Interviewer: An aspartate stands out beside the methionines and valines of this site. It belongs to our target, a tellurite resistance protein from Alphaproteobacteria, possibly just one domain of it.

The target sequence is: MTIASGLEVTLSPQEALIYTMVLASAVDTSVKDEELRTMSGIVRGLPAFDGFDPDGVPGAVESCMQLISSGEHGVEEAIAVIRNSLPPKLRETAYALALDVIAADGKAEQEELRLLEMLRHRLDIDRLVAAGIERGARARWTRA

The starting minibinder, 63 residues long, is: MESERVRELVRFFAENRGLSAKERARKLVEEMGFDRKAALLYVILYLFFGGSPSFERALRLVR

Predicted complex (target, then binder):
């Protein structure tokens, strides 16, 4: 059922996950090469991306960047598109991906923490579940 | 995107490994004359693809 008022954006689940990673990247302007390997590895390695053509990534990235830049509420609009497009069973996956992008160097700044809080709320992720996901990300990215 | 521009971008990212995304975006704007939105797009595409042939292909697909 369509209820949009002129801007209907329906993404595939994979495009919604890509939007999530783009949001995390755009907020974290200090992203480094090790964080790059994380995003590459995610698209190639996660079951959610099985069968997904990587040639779909550039268009999704460009589309998300255009939405984020479209006005003072671009980030909120991008999150709404993600929520409306993402199957509920992948909401925790999206949160985990945002954390992996943001926390790859083990540090998160205020803008990144605000984004994570917005995502947790908008994706209806239980606080205990979110804490577990956060702990798992920290464990994965701890240096020796 | 036209081939010469793609080659310039591929070279830029190869020559500036070790800089943050922010530093790369700044150099793309200040030294190569890209607008900020384009610079951020290219930096984010590099975050997805790295310096592989996939990055070169991605650049051709967005412009």
């Amino acid at each position: 059922m369509t209820i949009a008022s002129g801007l209907e954006v329906t993404l595939s689940p994979q495009e919604a996950l890509i939007y999530t990673m783009v949001l995390a990247s755009a907020v974290d302007t200090s992203v480094k090469d090790e964080e790059l390997r994380t995003m590459s590895g995610i698209v190639r390695g996660l079951p959610a991306f099985d069968g997904f053509d990587p040639d779909g990534v550039p268009g999704a990235v460009e589309s998300c960047m255009q939405l984020i830049s479209s006005g003072e509420h671009g980030v909120e609009e991008a999150i709404a598109v993600i929520r409306n497009s993402l199957p509920p069973k992948l909401r925790e996956t999206a949160y985990a991906l945002a954390l992996d992008v943001i926390a790859a160097d083990g540090k998160a700044e205020q803008e990144e923490l605000r984004l994570l809080e917005m995502l947790r709320h908008r994706l209806d992720i239980d606080r205990l579940v979110a804490a577990g996901i956060e702990r798992g990300a920290r464990a994965r990215w701890t240096r020796a | 995107m036209e081939s010469e521009r793609v080659r310039e971008l591929v070279r830029f990212f190869a020559e500036n490994r070790g800089l943050s995304a922010k530093e790369r975006a700044r150099k793309l704007v200040e030294e190569m004359g890209f607008d900020r939105k384009a610079a951020l797009l290219y930096v984010i595409l590099y975050l997805f693809f790295g310096g592989s042939p996939s990055f070169e292909r991605a650049l051709r697909l967005v412009r």

How do the two meet?

Designer: That aspartate, D33, forms a salt bridge with binder R24. The binder's third helix lays L41, I44, L45, L47 and F48 against a largely nonpolar, helical surface, and its fourth helix reaches target D55 and P58. Every structure here, like every gain, loss or tie, is estimated by computation rather than measured.

Interviewer: What happens with L to Y at position 47 of the binder?

Designer: This mutant is expected to be a much stronger binder, and it becomes the incumbent. The leucine rests on target V31, L36 and M39. The tyrosine lies against target D33, L36 and R37, hydrogen bonds to D33, and makes a backbone hydrogen bond to S40. A ring with a polar tip plausibly suits this border between greasy and charged surface. The pose also shifts, bringing binder A21 to target D33 and drawing binder I44 and L45 off some partners, so the gain may be more than local.

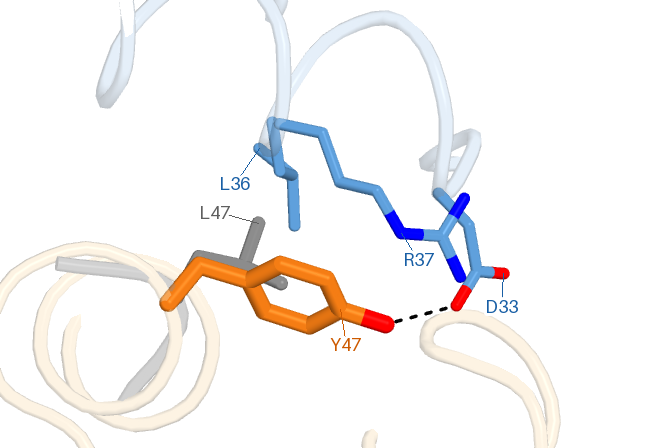
L to Y at position 47 near target D33, L36 and R37, with the old binder laid onto the new pose, the old side chain gray, the new one orange and target residues blue. These views use one predicted model apiece and draw its polar contacts as dashes; the text follows the consensus of the predictions, so the two can differ.

Interviewer: And F to Y at position 49, together with L to F at position 61?

Designer: The predicted effect is strongly negative, so the incumbent stays. Binder F49 sits in a loop against target P54, V57 and P58. Tyrosine keeps the latter two and hydrogen bonds to the P54 backbone. Either residue at binder position 61 touches target D55 and P58. These contacts don't explain so large a loss.

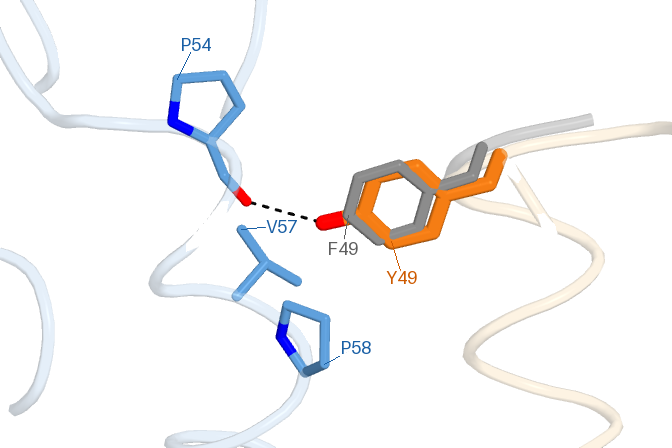
F to Y at position 49, with target P54, V57 and P58.

Interviewer: What about K to Q at position 22 with I to M at position 44?

Designer: Predicted affinity is essentially unchanged, and neither is kept. Lysine and glutamine both only graze target S30 and V31. On the third helix, isoleucine touches target V61, while the longer methionine also reaches V22 and L36, with no evident benefit.

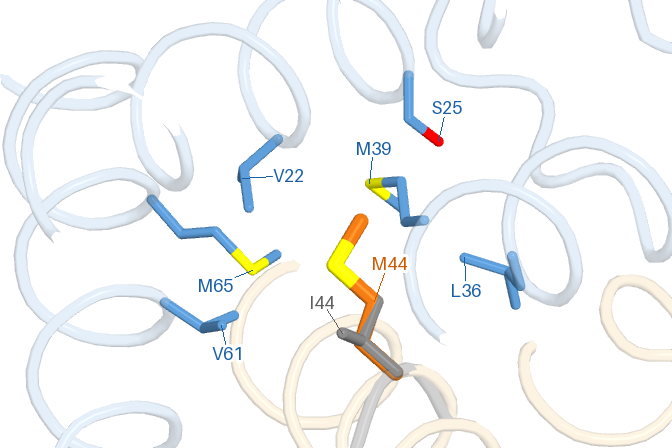
I to M at position 44, with target V22, S25, L36, M39, V61 and M65.

Interviewer: How does V to W at position 43 fare?

Designer: It is expected to reduce affinity sharply, and is dropped. The binder's valine, on the third helix, just brushes target L36, whereas tryptophan presses on V31 and L36. Binder A21 loses its hold on target D33, including a backbone hydrogen bond, and binder R24 pairs with that aspartate instead. I infer that the bulky ring disturbs the fit around D33.

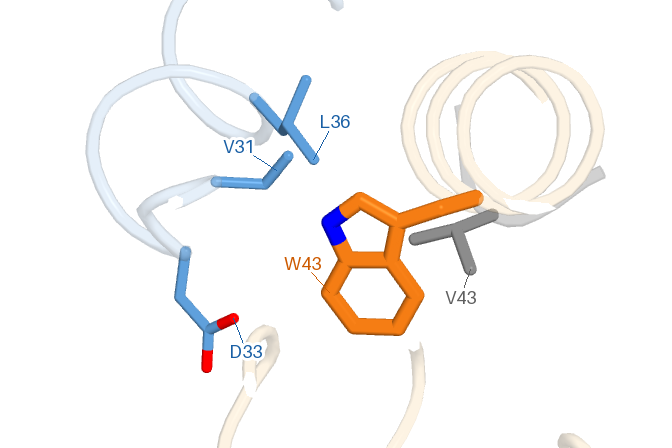
V to W at position 43, with target V31, D33 and L36.

Interviewer: What does L to F at position 61 do alone?

Designer: The predicted effect is neutral, so leucine stays. Both side chains reach from the fourth helix to target D55 and P58, and the ring finds no new partner. This mutation alone therefore doesn't account for the earlier double mutant's loss.

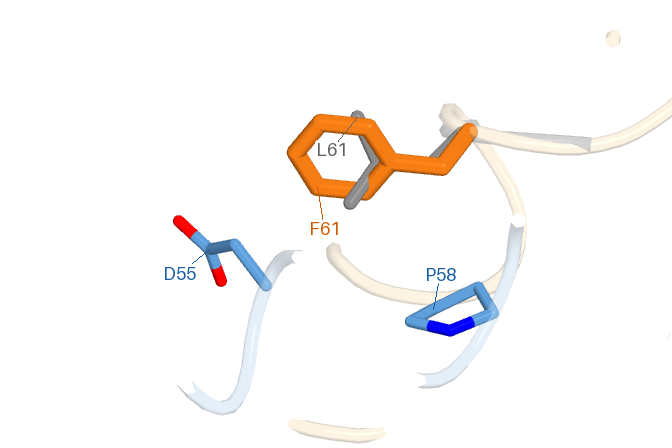
L to F at position 61, with target D55 and P58.

Interviewer: Suppose K to F at position 37 accompanies F to Y at position 49?

Designer: Expected affinity stays about level, and the incumbent remains. Binder K37 touches target M65, and phenylalanine extends that to I68 and S69. Binder Y49 again bonds to the target's P54 backbone. Elsewhere, binder R36 gains a hydrogen bond to the target's A26 backbone, while binder Y47 loses its bond to target S40. Gains and losses may cancel. Since Y49 is tolerated here, its earlier showing may depend on the pairing with F61.

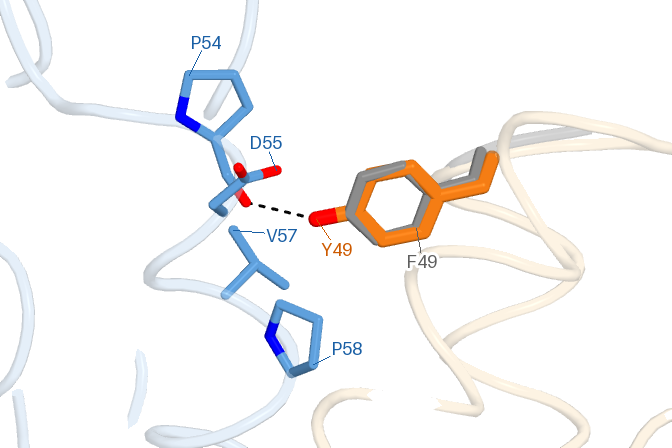
F to Y at position 49, with target P54, D55, V57 and P58.

Interviewer: What of Y to N at position 47 plus R to N at position 63?

Designer: That mutant is expected to be a weaker binder, and is set aside. The shorter N47 hydrogen bonds to target S40 and the L36 backbone, but gives up the tyrosine's contacts with D33 and R37. At the binder's end, N63 loses the arginine's backbone hydrogen bond to target E62. Losing the ring's reach is a plausible cause, though either mutation could contribute.

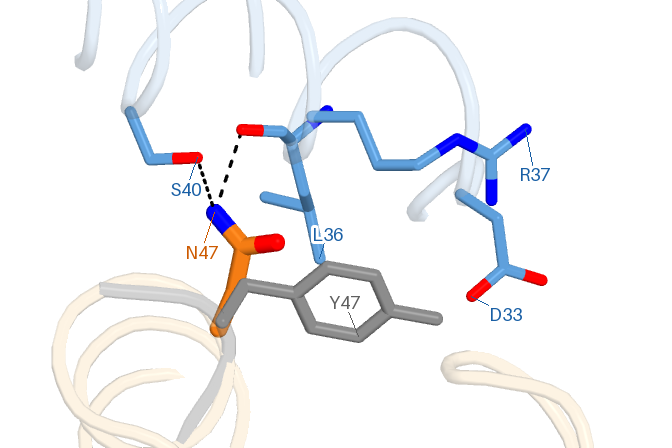
Y to N at position 47, with target D33, L36, R37 and S40.

Interviewer: And L to H at position 41?

Designer: A large reduction in affinity is expected, so it isn't adopted. From the third helix, leucine covers target V61, E62 and M65. Histidine lets go of M65, and binder V62 also comes away from target P58 and E62. A flat, polar ring seems a poor match for this mostly greasy patch.

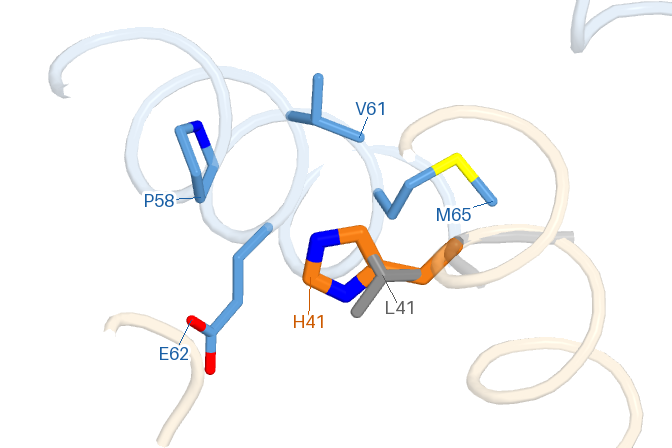
L to H at position 41, with target P58, V61, E62 and M65.

Interviewer: How about L to I at position 41 and V to L at position 62?

Designer: Together they are expected to enhance affinity, giving a new incumbent. Binder I41 retains target V61, E62 and M65, and binder L62, near the chain's end, retains target P58 and E62. Binder K37 now meets target Q66, and binder L45 regains target V61. Reshaped aliphatic side chains may seat the binder more snugly, but I can't credit either mutation separately.

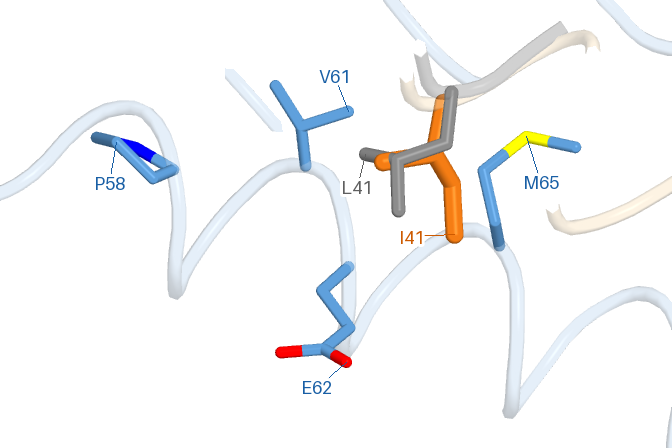
L to I at position 41, with target P58, V61, E62 and M65.

Interviewer: What comes of K to V at position 37 with G to P at position 50?

Designer: The predicted effect is positive, and both pass into the incumbent. The valine keeps the lysine's contact with target M65 but not Q66. In the binder's loop, glycine has no lasting contact and proline skims target R44. Binder I44 picks up target L36 and M65, while binder A21 eases off target D33. Valine may suit the nonpolar methionine, and proline may stiffen the loop, but their shares are unknown.

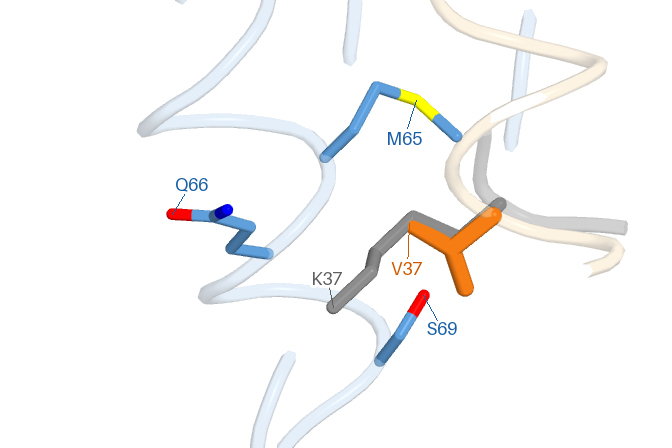
K to V at position 37, with target M65, Q66 and S69.

Interviewer: In this background, what does I to M at position 44 do?

Designer: No real change in affinity is expected, and isoleucine remains. It already touches target L36, V61 and M65. Methionine adds V22, and binder A21 settles against target D33 again, yet these extra contacts bring no apparent advantage.

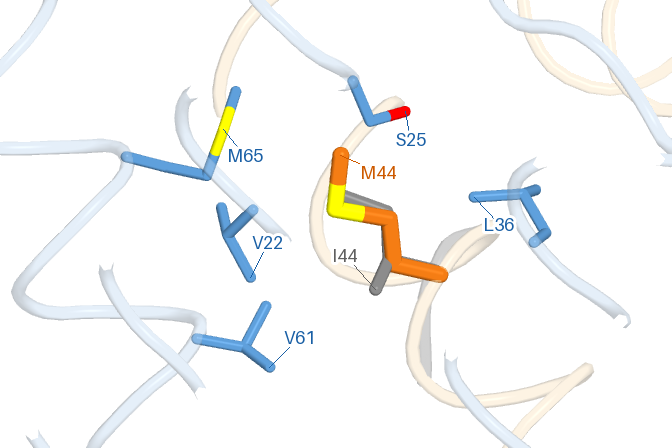
I to M at position 44, with target V22, S25, L36, V61 and M65.

Interviewer: And K to Q at position 22 alongside A to V at position 25?

Designer: The prediction is a tie, so neither carries forward. Both sit on the binder's second helix. Where lysine grazes target V31, glutamine lies against S30 and V31 and hydrogen bonds to the V31 backbone. Valine skims V31, which alanine doesn't steadily reach. Contacts at this rim seem to matter little.

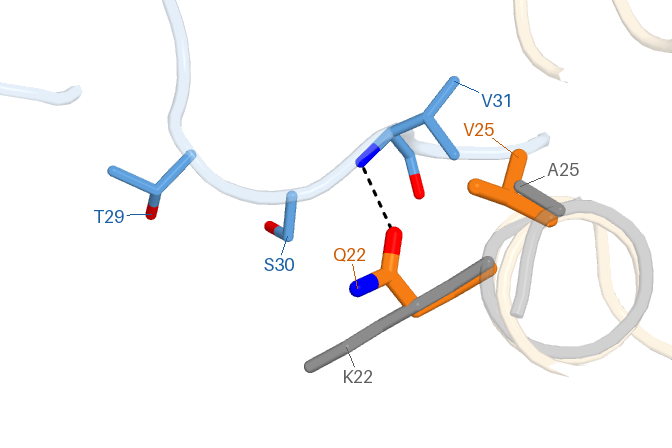
K to Q at position 22 and A to V at position 25, with target T29, S30 and V31.

Interviewer: What about K to Q at position 22 by itself?

Designer: Its predicted effect is negligible, leaving the incumbent in place. Glutamine makes only glancing contact with target S30 and V31, much as lysine does with V31. The hydrogen bond is absent here, suggesting it forms unreliably.

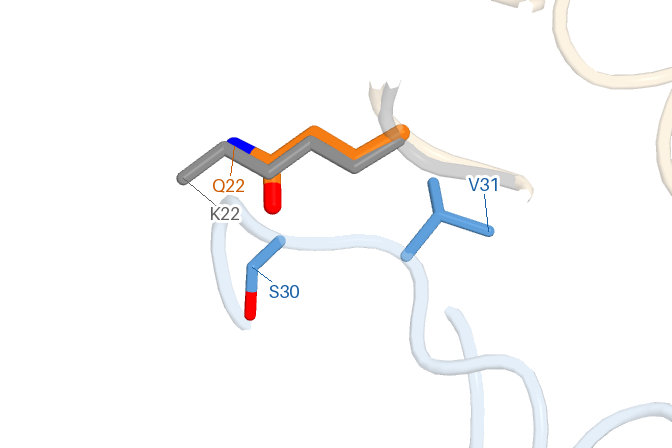
K to Q at position 22, with target S30 and V31.

Interviewer: How does G to E at position 51 turn out?

Designer: Expected affinity holds steady, and glycine is retained. Neither residue in this binder loop stays in touch with the target, so the added charge appears to have no partner there.

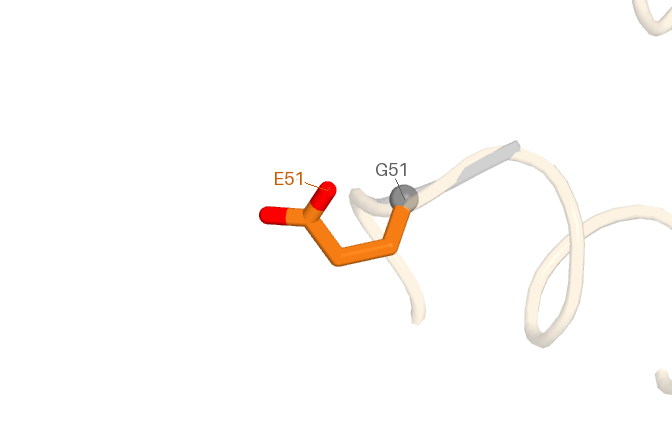
G to E at position 51, with no target residue near enough to draw.

Interviewer: Suppose we combine K to Q at position 22 with L to K at position 40?

Designer: The mutant is expected to bind about as well as the incumbent, which stays. Binder Q22 touches target S30 and bonds to the V31 backbone. On the third helix, K40 meets target V31 and M65 just as leucine does, probably because lysine's long hydrocarbon stem can stand in for it.

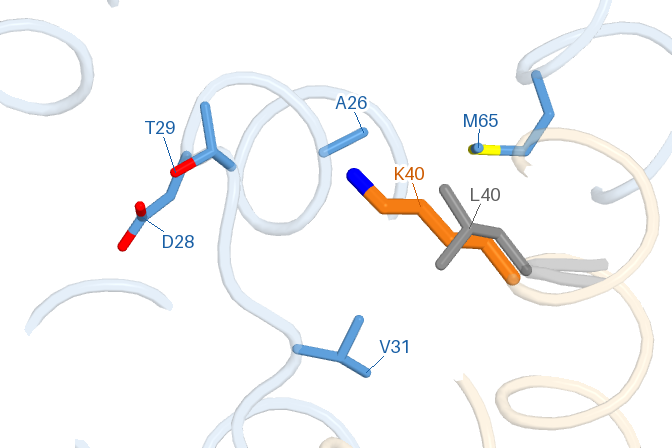
L to K at position 40, with target A26, D28, T29, V31 and M65.

Interviewer: And I to L at position 44?

Designer: This is expected to reduce affinity, so isoleucine is kept. Both touch target L36, V61 and M65, so the contacts offer no explanation. Since unbranched methionine is tolerated, leucine's fork farther along the side chain may fit awkwardly.

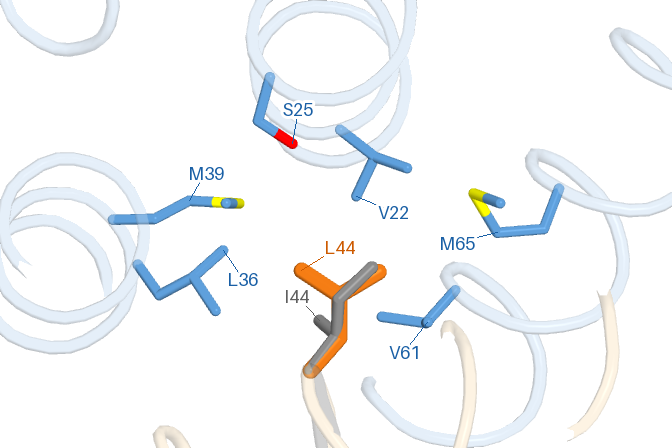
I to L at position 44, with target V22, S25, L36, M39, V61 and M65.

Interviewer: What happens with R to L at position 24?

Designer: The predicted effect is neutral, and arginine stays. In the incumbent, this second-helix residue no longer pairs with target D33, and leucine finds no steady partner either. Binder A21 gains contact with target D33 while binder I44 loses target L36. The starting salt bridge appears dispensable in this pose.

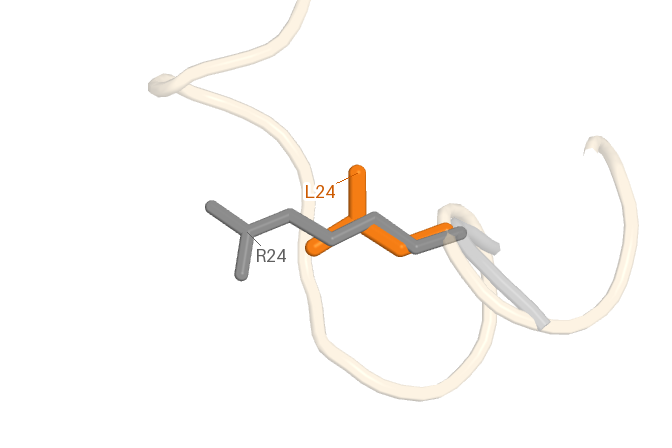
R to L at position 24, with no target residue near enough to draw.

Interviewer: Which design comes out best overall?

Designer: The one carrying V37, I41, Y47, P50 and L62. It is expected to be a much stronger binder than the start, and its interface is predicted with confidence.

Its sequence is: MESERVRELVRFFAENRGLSAKERARKLVEEMGFDRVAALIYVILYYFFPGSPSFERALRLLR

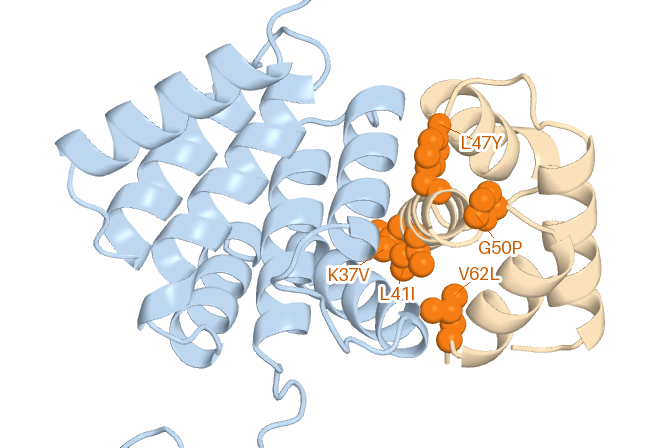
The whole final complex, with the target pale blue, the binder pale orange and side chains that differ from the start as orange spheres.

Interviewer: So what does this target want from a binder?

Designer: The predictions favor tyrosine at binder position 47, spanning target D33, L36 and R37 and hydrogen bonding to the aspartate, with the binder's A21 backbone close by. They favor aliphatic side chains along the target's P58 to M65 stretch, supplied by binder V37, I41, I44, L45 and L62, with proline at 50 favored in combination with V37. Binder F48, never varied, covers target M39, S40, V43 and V57. Binder F49 and L61 flank target P58, and binder R57 pairs with target D55.

On the binder, the predictions disfavor tryptophan at 43, histidine at 41 and leucine at 44, along with the pairs Y49 with F61 and N47 with N63. The substitutions tried at 22, 24, 25, 40 and 51 offer little. What the predictions favor most is a well-fitted nonpolar core, edged by an aromatic side chain whose polar tip reaches the target's D33.